# Minibinder designs against a Clan AA aspartic protease from unclassified Deltaproteobacteria

Target sequence: MVEMDGYVDRSTLTPFVRLKLISAMDEEIELSAIIDTGYNGEVILSENKIQEMGLEFLGTIDTELADGKIVELDLFRGRIKWFGRIQEVAVGASRSEDTLLGTLLLADCELDINFKDGWAKIEQLVSKT

Starting binder sequence: MEYEAELLDGRVITVRLNEDPEEVPPGSVLIAEDEDGRQYVARVEPADPDDPDTRGILASPIQ

The predicted pose of the binder on its target:
């Protein structure tokens, strides 16, 4: 069984999970990440956190906000511990201090959120056949 | 140089990459762009898990 437990902040109805990241100096950092089904990438971090972690710049892509505006997103090379494995991920830079977990990381997972009871669960699905 | 990349739904597209996929370790993330200018997050992986010298590219759009 491979799963991660999260929670819902009942005051804002925001679902979170603890995300383990690894800096360019090999230091582990654990942050509360918003489970954001509206973000189709992997991870968003604040510009300050990216600088503190020393992450390498990959390049810039265009992305679309919820209101339809097209904006540039700077991507950085990051590493996370994800279901017992260290993997490289694309980290988008934000001016917000919020950390976001996007649907690309959830592509092989089942996500369950109970907003009323305040829990969340991410289960990594093992491919059969 | 152009490469074939596989999308999550199994389609194969042709992309240009911001780095040479032969020069990065397996598991590395890259930026890919197709001929229409659409951009993707790409990942280099072994195309055959039993042959570490093989290289495959997975790509996903960010919308």
């Amino acid at each position: 069984m491979v799963e991660m437990d999260g929670y819902v902040d009942r005051s804002t109805l925001t679902p979170f999970v603890r995300l383990k990241l690894i800096s360019a100096m090999d230091e582990e950092i654990e942050l509360s990440a918003i489970i954001d089904t509206g973000y189709n990438g992997e991870v968003i971090l604040s510009e300050n956190k990216i600088q503190e972690m020393g992450l390498e710049f990959l390049g810039t892509i265009d992305t679309e906000l919820a209101d339809g505006k097209i904006v540039e997103l700077d991507l950085f090379r990051g590493r996370i511990k994800w279901f017992g494995r260290i993997q490289e991920v694309a980290v988008g830079a934000s001016r917000s201090e919020d950390t976001l977990l996007g649907t690309l990381l959830l592509a092989d997972c089942e996500l369950d959120i109970n907003f009323k009871d305040g829990w969340a669960k991410i289960e990594q699905l093992v491919s059969k056949t | 140089m152009e490469y074939e990349a596989e999308l999550l739904d199994g389609r194969v597209i042709t992309v240009r990459l911001n780095e040479d996929p032969e020069e990065v370790p397996p598991g590395s993330v890259l930026i890919a762009e197709d001929e229409d200018g659409r951009q993707y997050v790409a990942r280099v992986e072994p195309a055959d898990p039993d042959d570490p010298d093989t290289r495959g590219i997975l790509a996903s759009p960010i919308q």

All structures and binding effects described here, however plausible, were computed rather than measured.

## Design 1: proline in place of Val29, lysine in place of Gln39, leucine in place of Ile62

The binder's Val29 made backbone hydrogen bonds to target Arg77 and Glu88. Gln39 bonded to the backbone of target Thr60 and Asp62, and Ile62 lay against target Gly41 and Ile61.

The design ranked lower than the starting sequence. Proline, which lacks an amide hydrogen, lost the Glu88 bond, while Lys39 and Leu62 touched only target Ile61. The missing hydrogen bonds probably outweighed proline's extra packing.

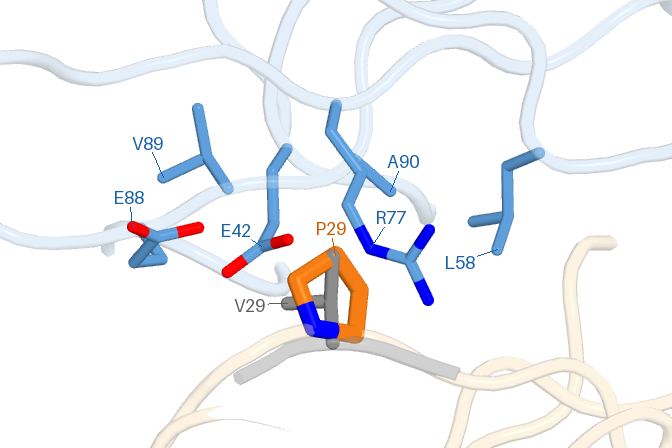
Proline in place of Val29 near target Arg77 and Glu88, with the old side chain gray, the new one orange and target residues blue. These views use one predicted model apiece and draw its polar contacts as dashes; a bond that most other predictions lack is treated as absent in the text.

## Design 2: glutamine in place of Glu19, serine in place of Gly27, leucine in place of Arg43

Glu19 formed a salt bridge with target Arg77, and Gly27 grazed target Glu88. Arg43 paired with target Glu42 and hydrogen-bonded to the Glu88 backbone.

These changes were predicted to impair binding. Gln19 still bonded to Arg77 and Ser27 added nothing, but Leu43 made no lasting contact, suggesting that this acidic spot needed a polar partner.

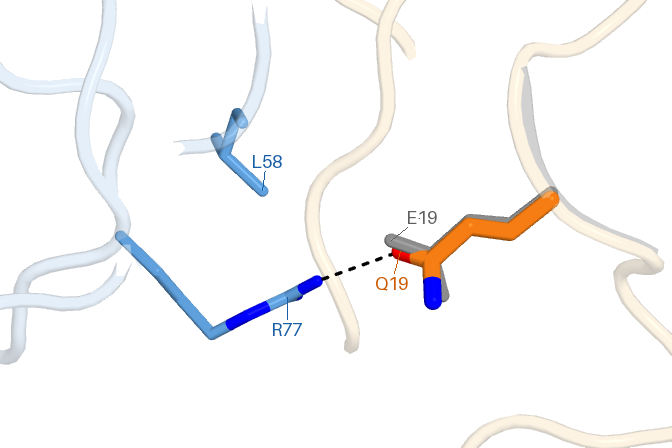
Glutamine in place of Glu19, with target Leu58 and Arg77.

## Design 3: asparagine in place of Glu19, arginine in place of Val41, isoleucine in place of Arg43

Glu19 and Arg43 supplied the binder's salt bridges, and Val41 rested on target Ala90 and Leu104.

By the model, this design was far less likely to bind. No reliable complex emerged, so contacts could not explain the result. Placing a long, charged arginine on a nonpolar patch may have compounded the loss of Arg43.

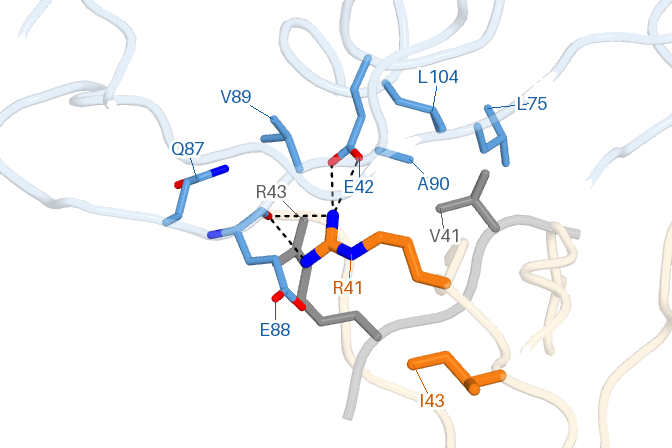
Arginine in place of Val41 and isoleucine in place of Arg43, near target Glu42, Ala90 and Leu104.

## Design 4: serine in place of Asn18, glutamate in place of Gly27 and Arg43

Asn18 hydrogen-bonded to the backbone of target Leu58, Gly27 skimmed target Glu88, and Arg43 engaged target Glu42 and Glu88.

A weaker binder was expected. Ser18 and Glu43 held no stable contacts, and Glu27 remained peripheral. Both new glutamates brought negative charge toward an acidic surface, which probably repelled them.

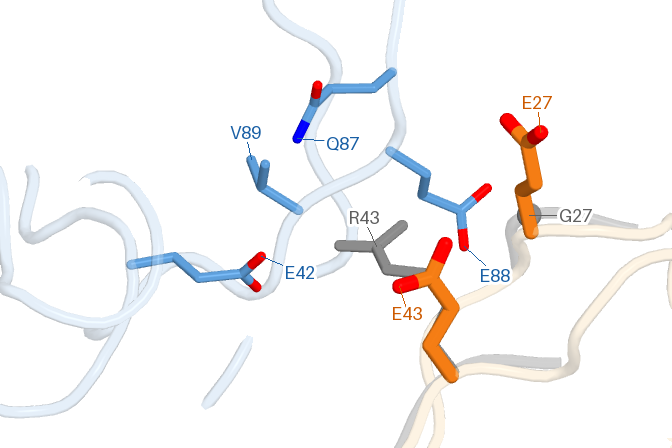
Glutamate in place of Arg43 and Gly27, near target Glu42 and Glu88.

## Design 5: threonine in place of Ile31, lysine in place of Arg43, phenylalanine in place of Ile62

Ile31 covered target Leu58, Gly59, Ile61 and Leu75. Arg43 bound target Glu42 and Glu88, while Ile62 met target Gly41 and Ile61.

The combination was predicted to be deleterious. Lys43 preserved arginine's contacts and Phe62 added target Tyr39 and Leu73, but Thr31 retained only Ile61. A smaller, polar residue on that hydrophobic patch was the likeliest cost.

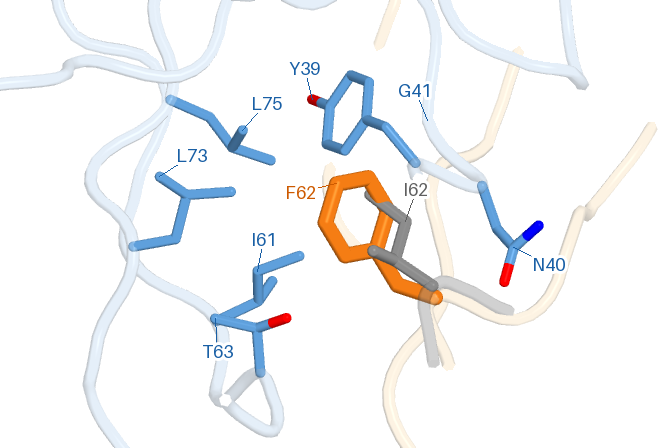
Phenylalanine in place of Ile62, with target Tyr39, Ile61 and Leu73.

## Design 6: glycine in place of Ser28, glutamine in place of Val41, alanine in place of Gln63

Ser28 and Gln63 only brushed the target, whereas Val41 packed against target Ala90 and Leu104.

The predicted effect was neutral, and the starting sequence remained the parent sequence. Gly28 and Ala63 stayed marginal. Gln41 gave up Leu104 but hydrogen-bonded to target Glu42, possibly an even trade.

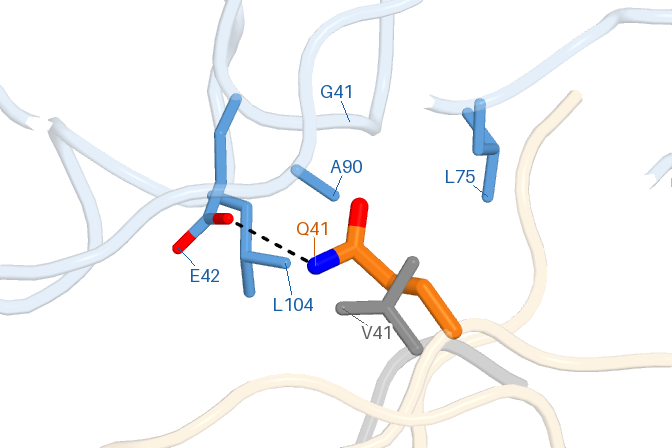
Glutamine in place of Val41, with target Glu42, Ala90 and Leu104.

## Design 7: tyrosine in place of Arg38, arginine in place of Gln39, asparagine in place of Gln63

Arg38 had no lasting contact, Gln39 bonded to the backbone of target Thr60 and Asp62, and Gln63 hovered near target Asn40 and Glu64.

This design was expected to be a stronger binder and became the parent sequence. Tyr38 packed against target Asp62 and Ile70. Arg39 formed salt bridges with target Asp62 and Glu72 and paired backbone to backbone with Asp62, while Asn63 hydrogen-bonded to target Asn40. Better charge matching and strand pairing probably helped, though no change was tested alone.

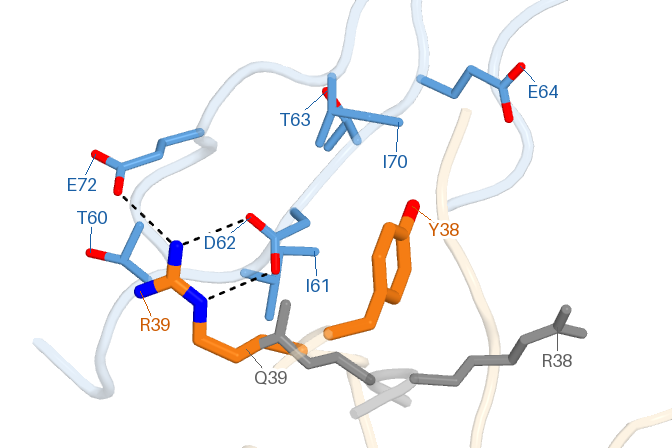
Arginine in place of Gln39 and tyrosine in place of Arg38, with target Asp62, Ile70 and Glu72.

## Design 8: leucine in place of Ile31, valine in place of Ile62, glutamine in place of Asn63

Ile31 spanned target Leu58, Gly59, Ile61 and Leu75. Ile62 touched target Tyr39, Gly41, Ile61 and Glu64, and Asn63 bonded to target Asn40.

The design ranked far below the parent sequence. Val62 kept its packing and Gln63 still reached Asn40, but Leu31 lost Ile61 and Leu75, and the binder's Asn18 lost its hydrogen bond. Leucine's different branching may have fitted the patch poorly.

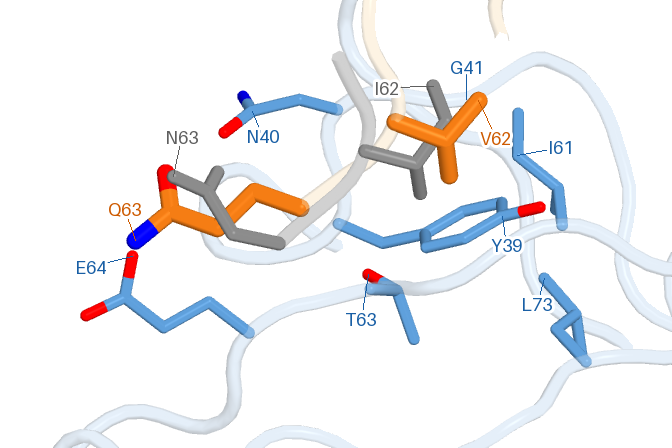
Valine in place of Ile62 and glutamine in place of Asn63, with target Tyr39, Asn40 and Thr63.

## Design 9: arginine in place of Tyr38, valine in place of Ile62, glutamine in place of Asn63

Tyr38 lay on target Asp62 and Ile70, Ile62 paired with the backbone of target Glu64, and Asn63 held target Asn40.

Binding was predicted to be impaired. Arg38 and Gln63 made only glancing contact, Val62 lost the Glu64 bond, and the binder's Arg39 lost its backbone bonds to Asp62. The tyrosine may have been steadying that pairing.

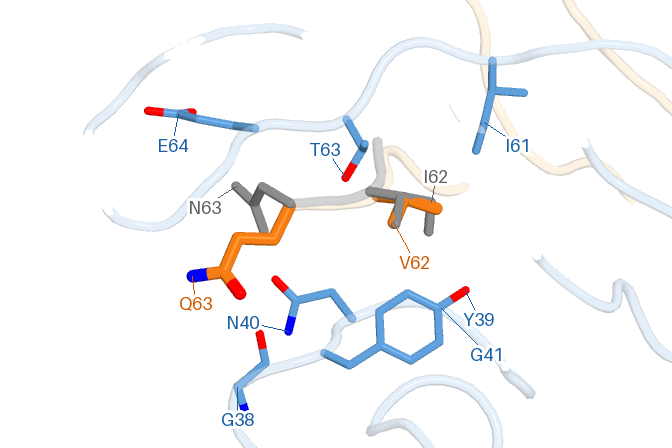
Valine in place of Ile62 and glutamine in place of Asn63, near target Asn40, Ile61 and Glu64.

## Design 10: glycine in place of Ser28, histidine in place of Gly37, tyrosine in place of Arg43

Ser28 and Gly37 sat at the interface rim, while Arg43 bound target Glu42 and the Glu88 backbone.

The model made this design less likely to bind. Gly28 and His37 stayed peripheral. Tyr43 hydrogen-bonded to Glu42 and packed on target Leu104, which the binder's Ser60 no longer touched. A neutral ring apparently could not replace the salt bridge and Glu88 bond.

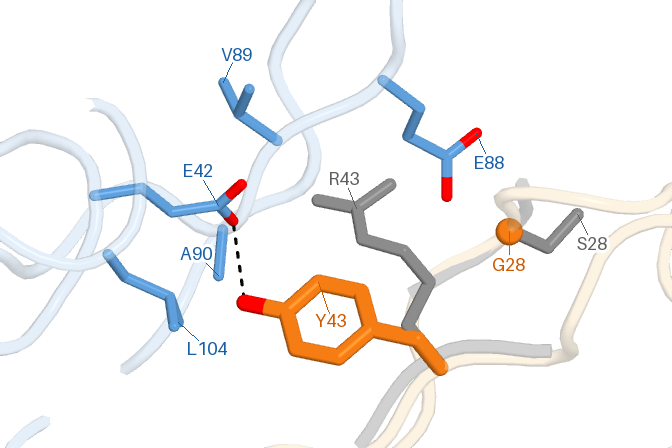
Tyrosine in place of Arg43 and glycine in place of Ser28, with target Glu42, Glu88 and Leu104.

## Design 11: phenylalanine in place of Val29, leucine in place of Ile31, lysine in place of Arg39

Val29 nestled against target Leu58, Glu88, Val89 and Ala90, beside the patch covered by Ile31. Arg39 bridged target Asp62 and Glu72.

A much weaker binder was expected. The model found no trustworthy binding mode, leaving the cause uncertain. Phenylalanine may have been too bulky, and Leu31 had already accompanied a large drop.

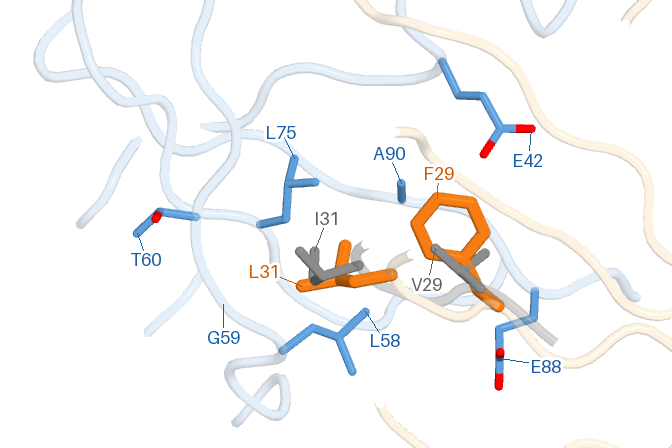
Phenylalanine in place of Val29 and leucine in place of Ile31, near target Leu58, Leu75 and Ala90.

## Design 12: lysine in place of Arg39, valine in place of Ile62, arginine in place of Asn63

Arg39 engaged target Asp62 and Glu72, Ile62 packed around target Tyr39 and Ile61, and Asn63 bonded to target Asn40.

This set ranked lower. Val62 kept that packing and Arg63 made a backbone bond to Asn40, but Lys39 touched only Ile61. Positive charge alone seemed insufficient, perhaps because lysine lacks arginine's broad hydrogen-bonding group.

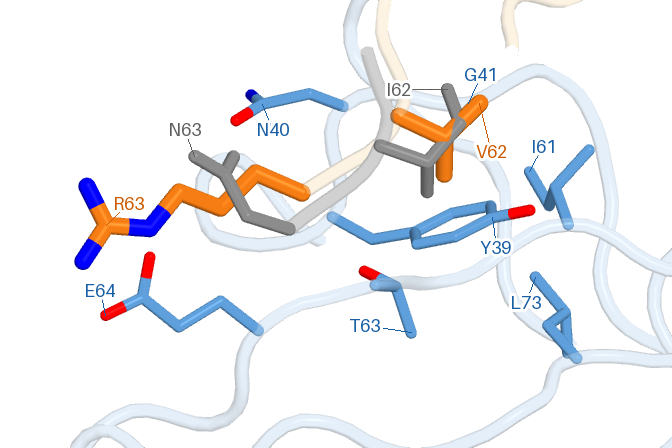
Valine in place of Ile62 and arginine in place of Asn63, with target Tyr39, Asn40 and Ile61.

## Design 13: glutamine in place of Asn18 and Glu19, isoleucine in place of Arg39

Asn18 bonded to target Leu58, Glu19 to target Arg77, and Arg39 to target Asp62 and Glu72.

The changes were predicted to be strongly deleterious. Gln18 kept its bond, Gln19 scarcely reached Arg77, and Ile39 touched only target Ile61. The binder's Ile31 also lost packing, so removing Arg39 may have loosened the neighboring interface.

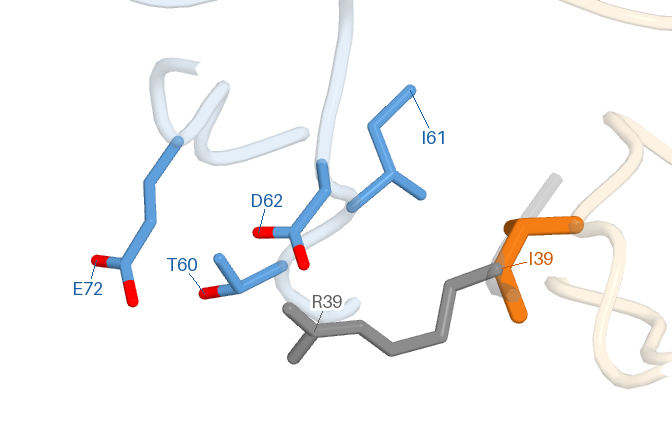
Isoleucine in place of Arg39, with target Ile61, Asp62 and Glu72.

## Design 14: threonine in place of Ser28, isoleucine in place of Val41, valine in place of Ile62

Ser28 grazed target Glu88, Val41 now touched target Leu75, and Ile62 met target Tyr39, Gly41, Ile61 and Glu64.

These changes were predicted to improve binding and were carried forward. Thr28 remained marginal, Ile41 reached target Ile61, Ala90 and Leu104, and Val62 added packing and a backbone bond to target Thr63. Isoleucine's extra carbon plausibly filled the nonpolar surface better. Val62 had also appeared in lower-ranked designs, so its contribution was unclear.

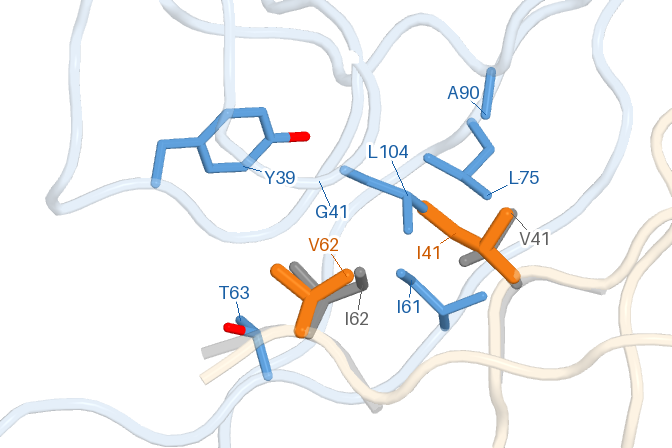
Valine in place of Ile62 and isoleucine in place of Val41, with target Ile61, Thr63, Ala90 and Leu104.

## Design 15: leucine in place of Ile31, lysine in place of Arg39, valine in place of Ile41

Ile31 and Ile41 both packed on target Ile61, while Arg39 held target Asp62 and Glu72.

The design ranked far lower. Leu31 and Val41 both missed Ile61, Leu31 also lost target Leu75, and Lys39 formed neither salt bridge. These losses echoed earlier ones, suggesting that shape mattered even among chemically similar residues.

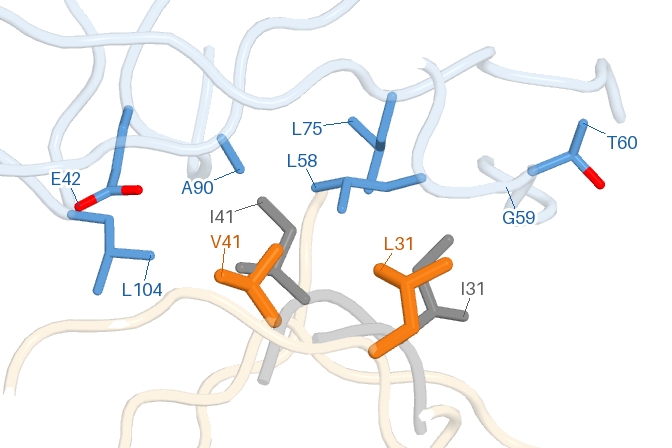
Valine in place of Ile41 and leucine in place of Ile31, with target Leu58, Leu75 and Ala90.

## Design 16: glycine in place of Ala42, threonine in place of Leu58, methionine in place of Ser60

The binder's Ala42 and Leu58 had no persistent target contact, and Ser60 touched target Leu104.

The combination was predicted to be beneficial and became the parent sequence. Gly42 and Thr58 made no stable contact either, but Met60 spanned target Asn40 and Leu104. The binder's Pro61 and Asn63 regained hydrogen bonds to Asn40, although Ile41 lost some packing. Methionine's reach was a likely contributor, but indirect effects of the other changes remained possible.

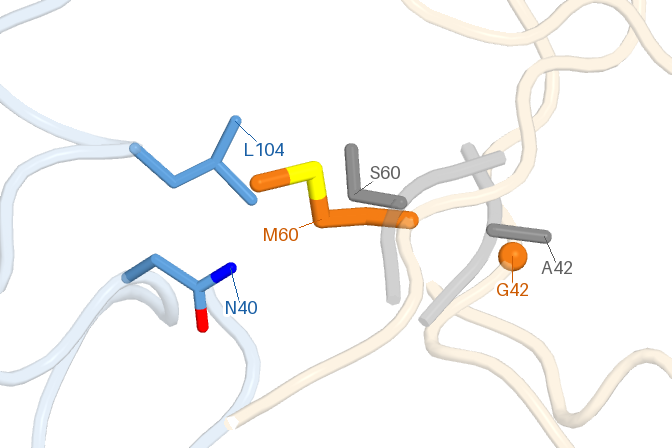
Methionine in place of Ser60 and glycine in place of Ala42, with target Asn40 and Leu104.

## Design 17: valine in place of Glu6, asparagine in place of Glu19 and Asp36

Glu6 and Asp36 had no steady contacts. Glu19 paired with target Arg77 but lay close to target Glu56.

The design ranked about level with the parent sequence, which was retained. None of the new residues engaged the target. Relief of repulsion from Glu56 may have offset the lost salt bridge.

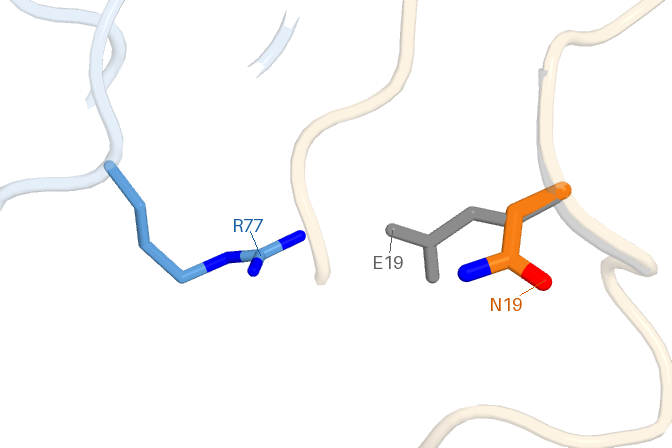
Asparagine in place of Glu19, with target Arg77.

## Final sequence and target preferences

Design 16 was the best overall. It combined the changes from designs 7, 14 and 16, ranked far above the start and had a confidently predicted interface.

Final binder sequence: MEYEAELLDGRVITVRLNEDPEEVPPGTVLIAEDEDGYRYIGRVEPADPDDPDTRGITAMPVN

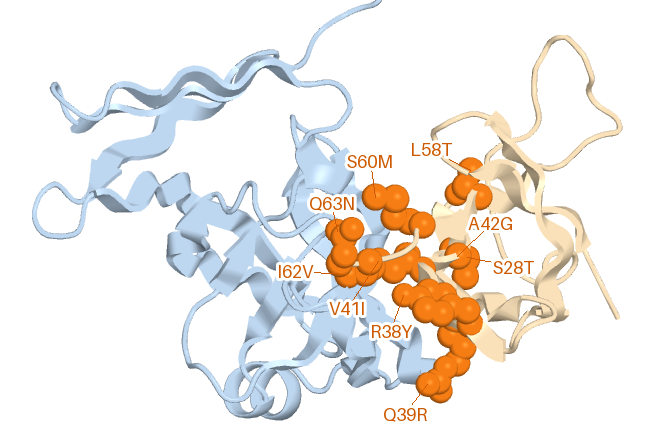
The final complex, with the target pale blue, the binder pale orange and side chains differing from the start as orange spheres.

The predictions favored branched nonpolar residues at the binder's center: Val29, with its backbone bonds to target Arg77 and Glu88; Ile31 over target Leu58, Ile61 and Leu75; and Ile41 against target Ala90. Around these, they favored Arg39 facing target Asp62 and Glu72, aromatic Tyr38 on target Ile70, and a positive side chain at binder position 43 facing target Glu42. At the binder's C-terminus, Met60 and Val62 supplied packing while Asn63 bonded to target Asn40. The binder's Asn18 added a hydrogen bond, whereas Glu19 appeared dispensable.

Because changes always came in groups, individual effects remained inferences. With that caveat, the predictions argued against proline or phenylalanine at binder position 29, leucine or threonine at 31, lysine or isoleucine at 39, arginine at 41, and uncharged or acidic residues at 43.